# Nanobody design against thiamine biosynthesis protein S

The target is thiamine biosynthesis protein S from Bacillariophyta: MKIKHNIMNKIQKFKSFWFNGEKYLSSNHKLSIYDLINYFNYNPSLLVVEYNKFIVVKKNWKKIVIKDNDKIEILTIVGGG

The starting nanobody, numbered sequentially rather than by an antibody scheme, is: QVQLVESGGGSVQAGGSLRLSCAASGYTISNDDVAWFRQAPGKGDERVAVIDVKTGATNYADSVKGRFTISQDNAKNTVYLQMNSLKPEDTALYYCASFKDLGGEVAKPNWGQGTQVTVSS

All structures and binding outcomes here are computed predictions, not measurements.

## 1. Val106Tyr

With Val106Tyr, affinity for the target is predicted to fall sharply. In the starting design, this CDR3 valine nestles among target Phe17, Tyr24, Leu31 and Tyr39. The tyrosine variant cannot be placed reliably, which suggests that this hydrophobic site lacks room for a large ring. The starting design remains the current lead.

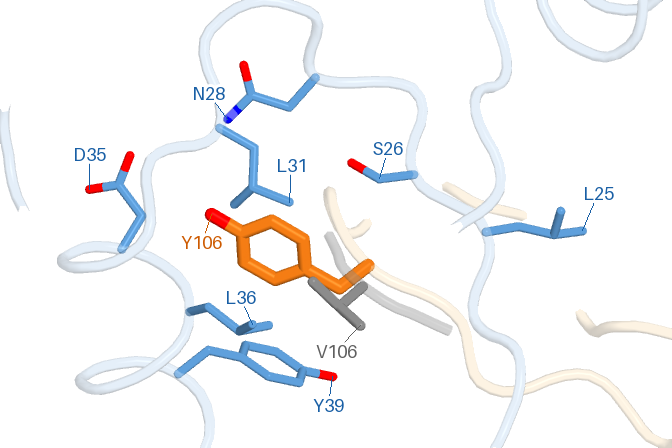
Val106Tyr, with the old side chain gray, the new one orange and target residues, including Leu31 and Tyr39, blue. These views use one predicted model apiece and draw its polar contacts as dashes; some don't hold up in repeat predictions, and the text doesn't count them.

## 2. Thr58Ala

With Thr58Ala, predicted binding stays about where it is. Threonine and alanine at this CDR2 position both merely graze target Ile7, so the hydroxyl and methyl groups apparently contribute little. The substitution is not kept.

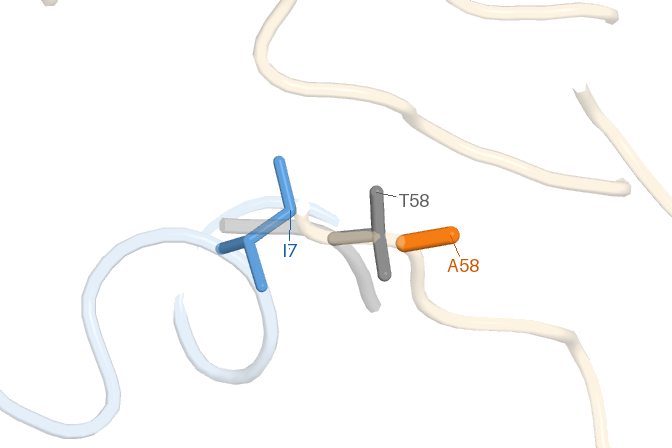
Thr58Ala beside target Ile7.

## 3. Ala57Asp/Lys108Gly

Judged against the current lead, the Ala57Asp/Lys108Gly variant's modelled hold is looser. Binder Ala57 rests on target Ile7, while binder Lys108 lies against target Tyr24 and forms a salt bridge with target Glu22. No dependable pose emerges, and the pair is dropped. Either a charge beside a hydrophobic residue or the loss of the lysine could be responsible.

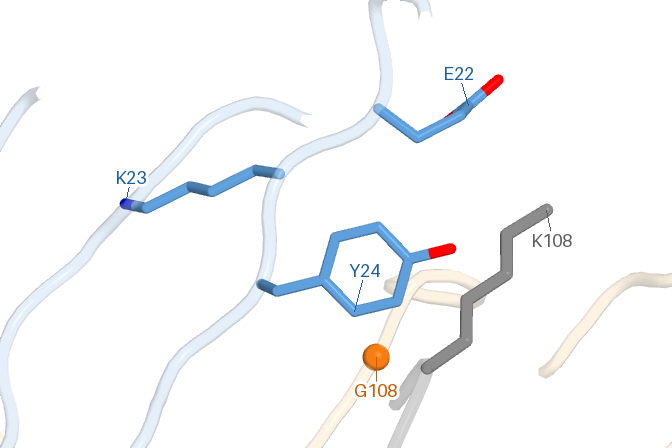
Lys108Gly with target Glu22, Lys23 and Tyr24.

## 4. Gly104Ala/Pro109Phe

For the binder carrying Gly104Ala/Pro109Phe, predicted association is strongly disfavored. In the current lead, the Gly104 backbone hydrogen-bonds to target Ser27, and Pro109 sits against target Tyr24 and Leu25. The variant has no trustworthy placement and is discarded. Replacing a compact, rigid proline may distort CDR3, although this trial cannot separate the two changes.

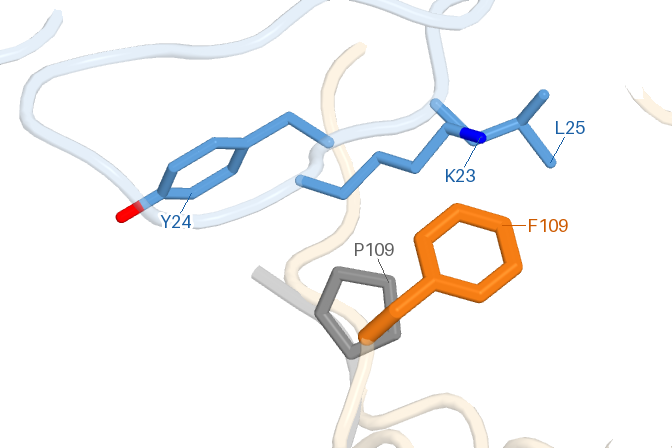
Pro109Phe with target Lys23, Tyr24 and Leu25.

## 5. Asp52Tyr/Ala57Gly/Leu102Phe

With Asp52Tyr/Ala57Gly/Leu102Phe introduced, computed affinity falls. Binder Asp52 and Ala57 both touch target Ile7, and the aspartate pairs with target Lys10. Binder Leu102 meets target Phe14 and Leu25 through Ser27. Lost charge, added bulk or a more flexible CDR2 could each matter, but the new pose is too uncertain to say. None is kept.

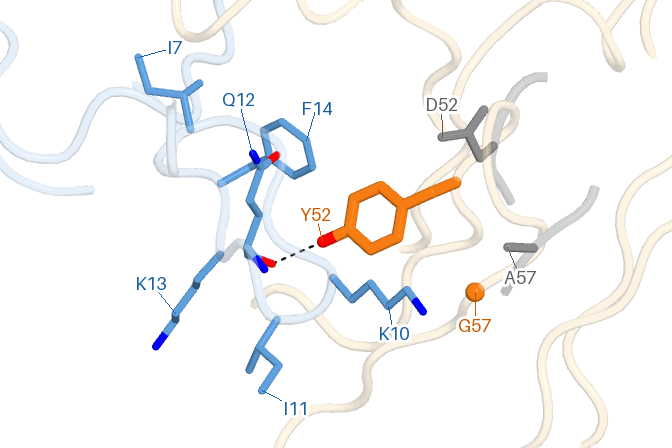
Asp52Tyr/Ala57Gly with target residues including Ile7, Lys10 and Ile11.

## 6. Val50Ala/Phe99His

Given Val50Ala/Phe99His, affinity is expected to decrease. Binder Val50 covers target Ile11, and binder Phe99 covers target Phe14 and Leu25. Both replacements offer less hydrophobic surface to these nonpolar partners, a plausible cause, though no reliable pose confirms it. The current lead stands.

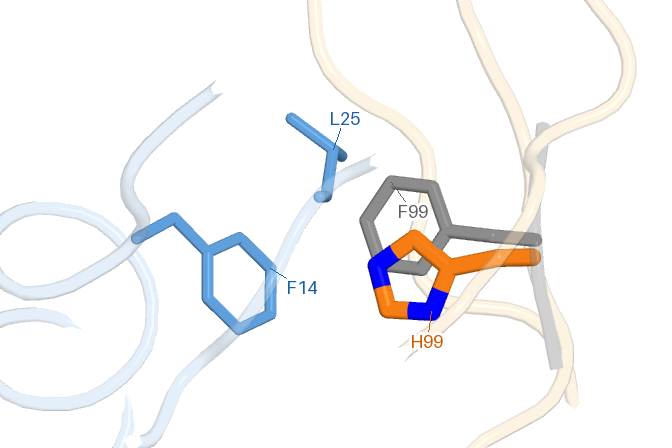
Phe99His with target Phe14 and Leu25.

## 7. Ala35Gly/Gly104Ile

With Ala35Gly/Gly104Ile, predicted binding goes down. Binder Ala35 has no lasting target contact, and binder Gly104 bonds to target Ser27 through its backbone. The variant's placement is uncertain. Glycine might loosen the nanobody's own packing, or isoleucine might strain CDR3. Neither is retained.

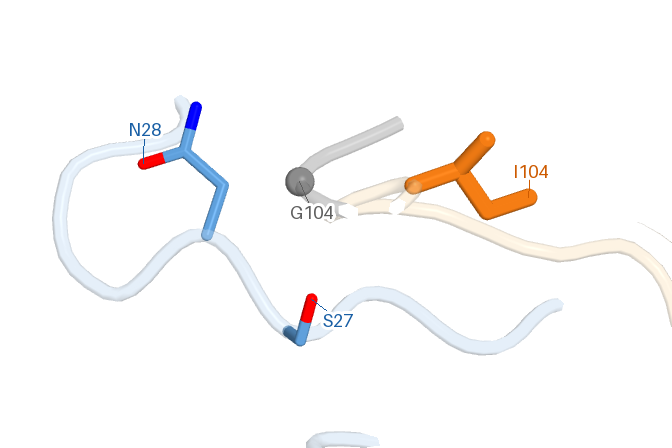
Gly104Ile laid onto the earlier design's pose, with target Ser27 and Asn28.

## 8. Gly104Val

The Gly104Val variant's modelled hold is neither clearly firmer nor looser than the current lead's. Valine preserves the backbone hydrogen bond to target Ser27, while binder Phe37 trades target Leu25 for Phe14. Position 104 thus seems able to accept a branched side chain, but the substitution is not adopted.

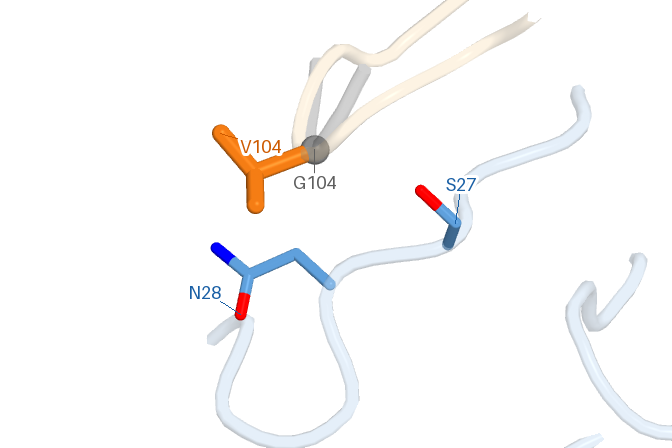
Gly104Val with target Ser27 and Asn28.

## 9. Asp52Glu/Glu105Thr

For Asp52Glu/Glu105Thr, predicted association is on par with the current lead. Despite keeping its charge, binder Glu52 loses the salt bridge to target Lys10. Binder Thr105 leans on target Tyr39 and makes a backbone hydrogen bond to target Ser26, both of which the glutamate only brushes. Loss and gain may cancel, and the pair is left behind.

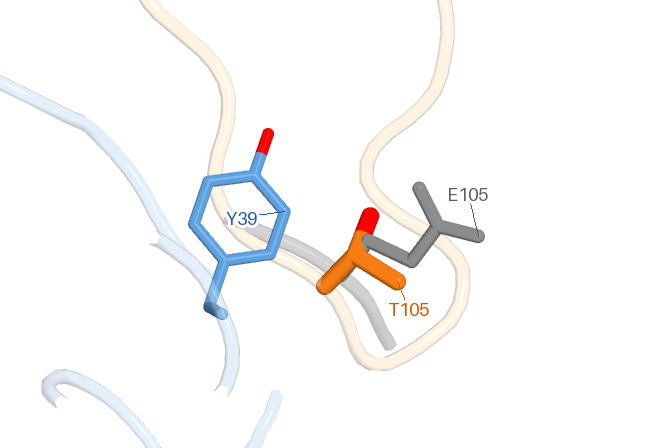
Glu105Thr beside target Tyr39.

## 10. Asp33Asn/Ala107Val

With Asp33Asn/Ala107Val introduced, computed affinity rises. Binder Asn33 gives up the aspartate's salt bridge with target Lys10 and only skims target Ile11. Binder Val107 keeps the alanine's backbone-to-backbone hydrogen bond with target Leu25.

Valine favors an extended backbone, which may suit pairing with this target strand. Still, the contacts show no obvious gain, and neither substitution can be credited alone. This variant becomes the current lead.

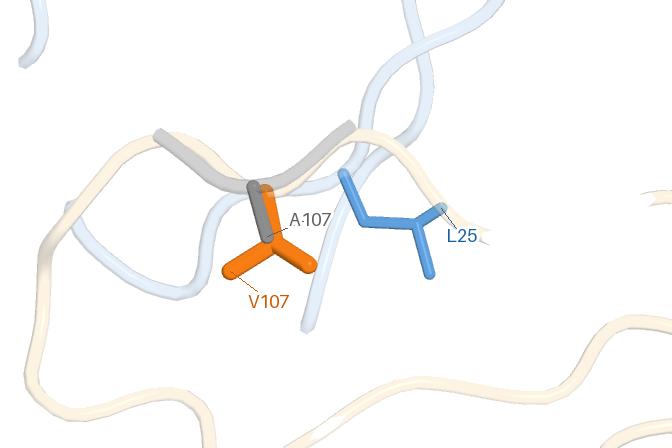
Ala107Val beside target Leu25.

## 11. Pro109Asn

Following Pro109Asn, affinity is expected to decrease greatly. The proline rests on target Leu25, whereas the asparagine variant yields no convincing pose. This single change implicates position 109 directly: a polar, more flexible residue probably sacrifices both nonpolar contact and backbone restraint. Proline stays.

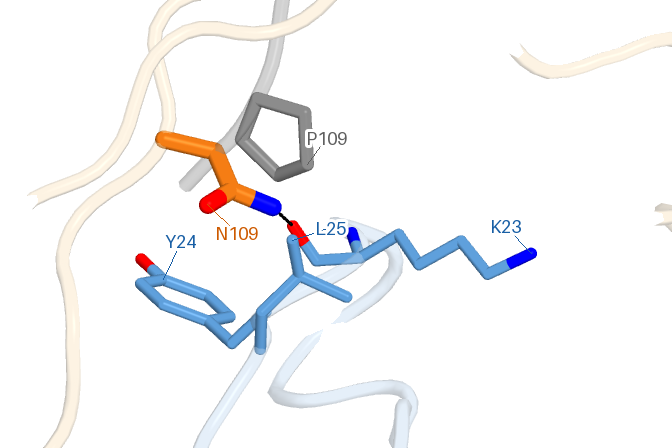
Pro109Asn with target Lys23, Tyr24 and Leu25.

## 12. Val50Lys

With Val50Lys, modelled binding goes down. In the current lead, the valine fits against target Ile11 and Phe14, while lysine manages only a glancing contact with the latter. A long, charged side chain appears poorly matched to this hydrophobic patch, and valine is retained.

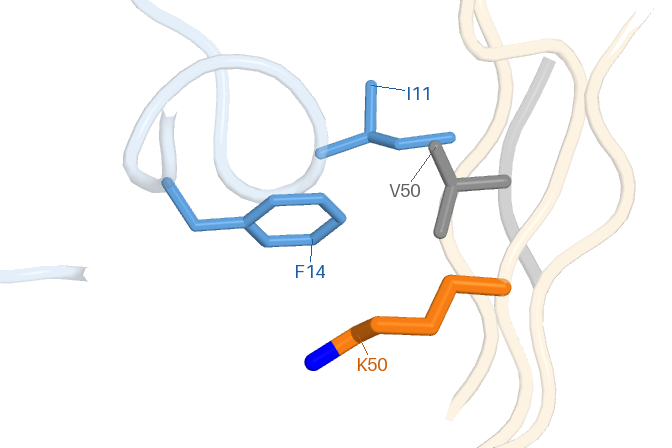
Val50Lys with target Ile11 and Phe14.

## 13. Asn59His/Lys108Trp

Against the current lead, the Asn59His/Lys108Trp variant's predicted hold is looser. Binder Asn59 touches target Met8 and hydrogen-bonds to target Gln12; histidine exchanges both for contact with target Ile11. Binder Trp108 still lies on target Glu22 and Tyr24 but cannot form the salt bridge. As in trial 3, losing the lysine may be costly, but a second substitution clouds the inference. Both are dropped.

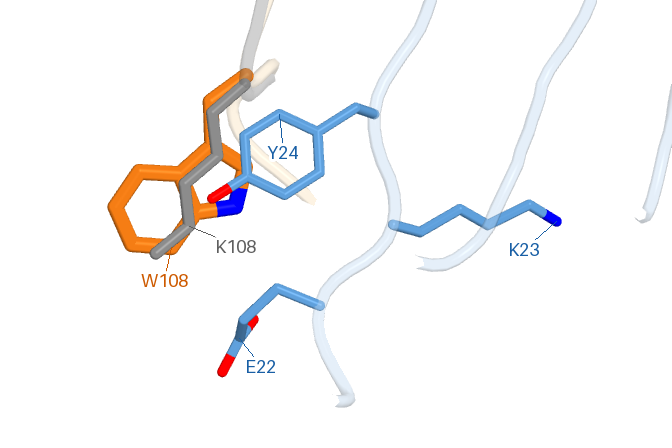
Lys108Trp with target Glu22, Lys23 and Tyr24.

## 14. Lys54Arg/Phe99Trp/Leu102Thr

For the binder carrying Lys54Arg/Phe99Trp/Leu102Thr, predicted association is favored over the current lead. Binder Trp99 keeps the phenylalanine's contacts with target Phe14 and Leu25 and also reaches target Met8. Binder Thr102 gives up the leucine's contact with target Phe14, and position 54 has no steady partner before or after.

The pose shifts, bringing binder Arg47 onto target Ile11 and binder Val50 onto target Asn9. The larger indole ring may cover the hydrophobic surface better, though its effect is not isolated. All three substitutions are carried forward.

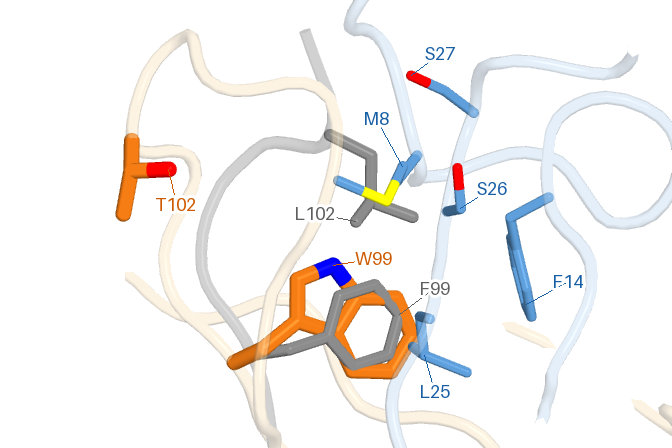
Phe99Trp/Leu102Thr with target residues including Met8, Phe14 and Leu25.

## 15. Val50Thr

Given Val50Thr, affinity is predicted to decrease. Threonine loses the valine's packing with target Asn9, Ile11 and Phe14. Binder Arg47 also loses its contacts with target Ile11 and its salt bridge to target Asp68. Because threonine and valine are similar in shape, polarity is the likely problem. Valine stays.

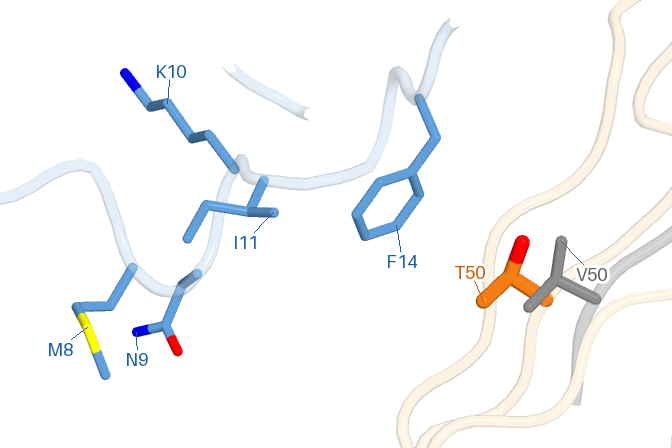
Val50Thr with target residues including Asn9, Ile11 and Phe14.

## 16. Glu105Arg

With Glu105Arg, computed binding goes down. In the current lead, Glu105 hydrogen-bonds to target Asn28 and, through its backbone, to target Ser26 and Ser27. Arginine loses these bonds and is not kept. The threonine of trial 9 replaces a glutamate that is hardly engaged, so tolerance here may depend on the pose as well as the side chain.

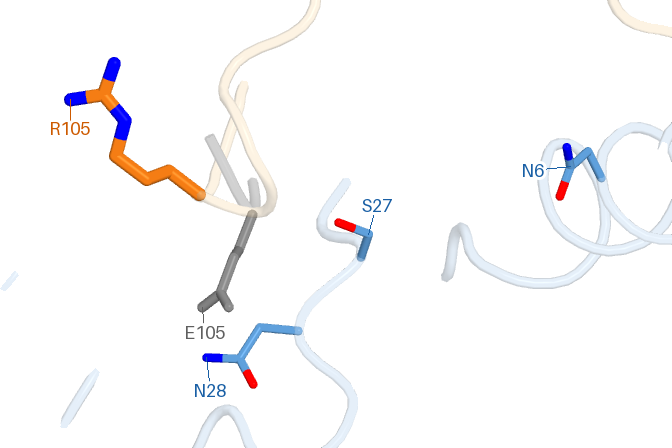
Glu105Arg with target Asn6, Ser27 and Asn28.

## 17. Asp52Ser/Gly103Ala/Pro109Ala

The Asp52Ser/Gly103Ala/Pro109Ala variant's modelled hold is far looser than the current lead's. Binder positions 52 and 103 lose hydrogen bonds to target Asn9 and Asn6, respectively. Binder Ala109 still touches target Leu25 but no longer Tyr24. Trial 11 makes the missing proline a suspect, although the lost bonds may contribute. The set is discarded.

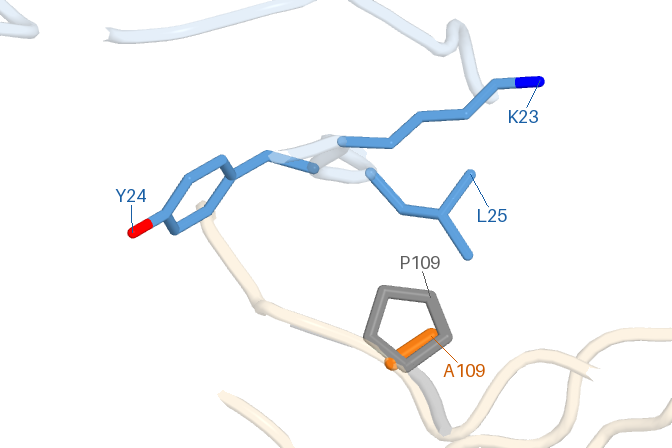
Pro109Ala with target Lys23, Tyr24 and Leu25.

## 18. Gly104Ala

For Gly104Ala, predicted association is favored over the current lead. The glycine lightly touches target Asn6 and Met8, and alanine is similarly peripheral beside target Ile7, Met8 and Ser27, so direct contacts explain little. Binder Asp101 gains a hydrogen bond to target Asn6, perhaps because alanine steadies the loop.

The substitution is kept. Its setting differs from that of the earlier changes at position 104, but the result hints that Pro109Phe drives the loss in trial 4.

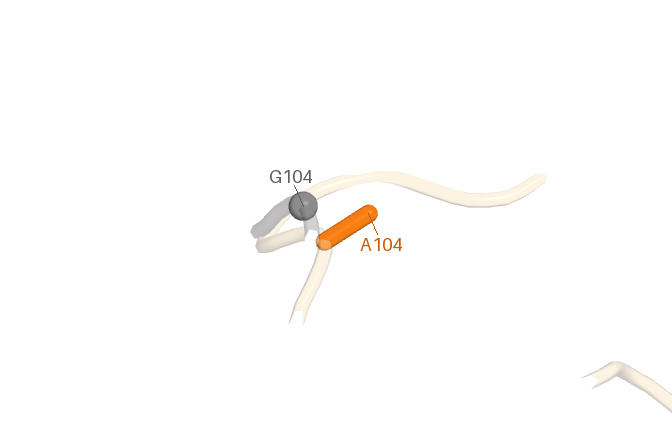
Gly104Ala, with no target residue close enough to be drawn.

## 19. Val107Tyr

With Val107Tyr introduced, computed affinity falls. Tyrosine preserves the valine's backbone bond and packing with target Leu25 but loses target Met8. Binder Trp99 also loses that methionine, and binder Asn33 and Val50 no longer pack against target Asn9. The bulky ring probably disturbs this target loop, and it is not adopted.

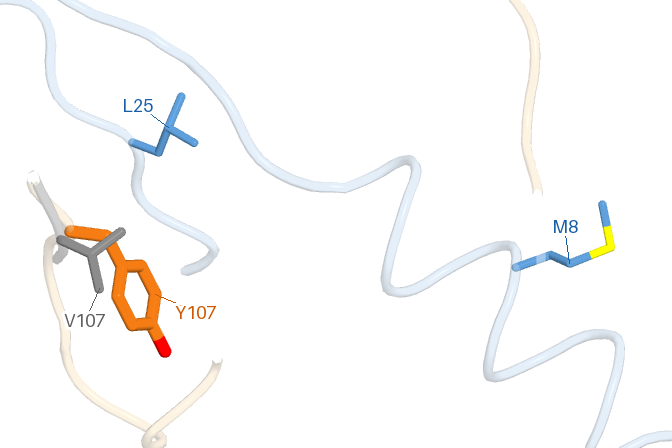
Val107Tyr with target Met8 and Leu25.

## The resulting design

The best design carries Asp33Asn/Lys54Arg/Phe99Trp/Leu102Thr/Gly104Ala/Ala107Val. It is predicted to bind far better than the starting nanobody, with moderate confidence in the modelled interface.

Its sequence is: QVQLVESGGGSVQAGGSLRLSCAASGYTISNDNVAWFRQAPGKGDERVAVIDVRTGATNYADSVKGRFTISQDNAKNTVYLQMNSLKPEDTALYYCASWKDTGAEVVKPNWGQGTQVTVSS

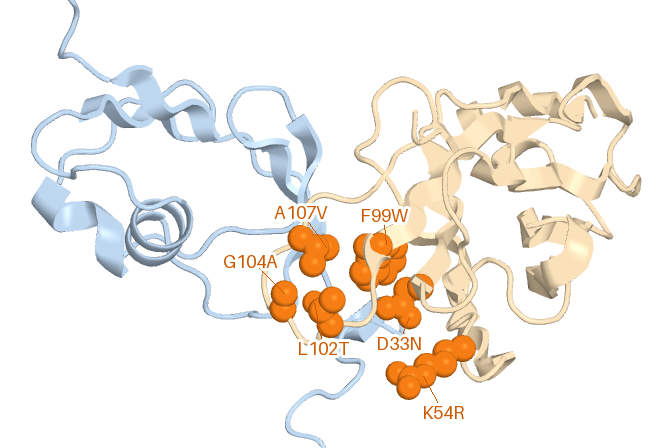
The whole final complex, with the target pale blue, the binder pale orange and side chains that differ from the start as orange spheres.

## What this target wants from a binder

Along the target strand from Glu22 to Ser26, the predictions favor a closely fitted CDR3. That means proline at binder position 109, valine at 107 pairing with the backbone of target Leu25, and valine at 106 against target Leu31 and Tyr39. Lysine at 108 probably helps by pairing with target Glu22. The binder's framework residues Asp45, Tyr95 and Trp111 engage target Lys23, and its Arg47 pairs with target Asp68, though none is tested by substitution.

Around target Met8, Ile11 and Phe14, the predictions favor hydrophobic cover: valine at binder position 50 and a large aromatic at 99. Tryptophan at 99, like valine at 107, improves the design only in company with other changes, so its own share is unknown. In the final pose, alanine at 104 and hydrogen-bonding glutamate at 105 are preferred.

The changes to avoid, on these predictions, are replacing binder Pro109, placing bulky tyrosine at 106 or 107, making position 50 polar or charged, and reversing the charge at 105.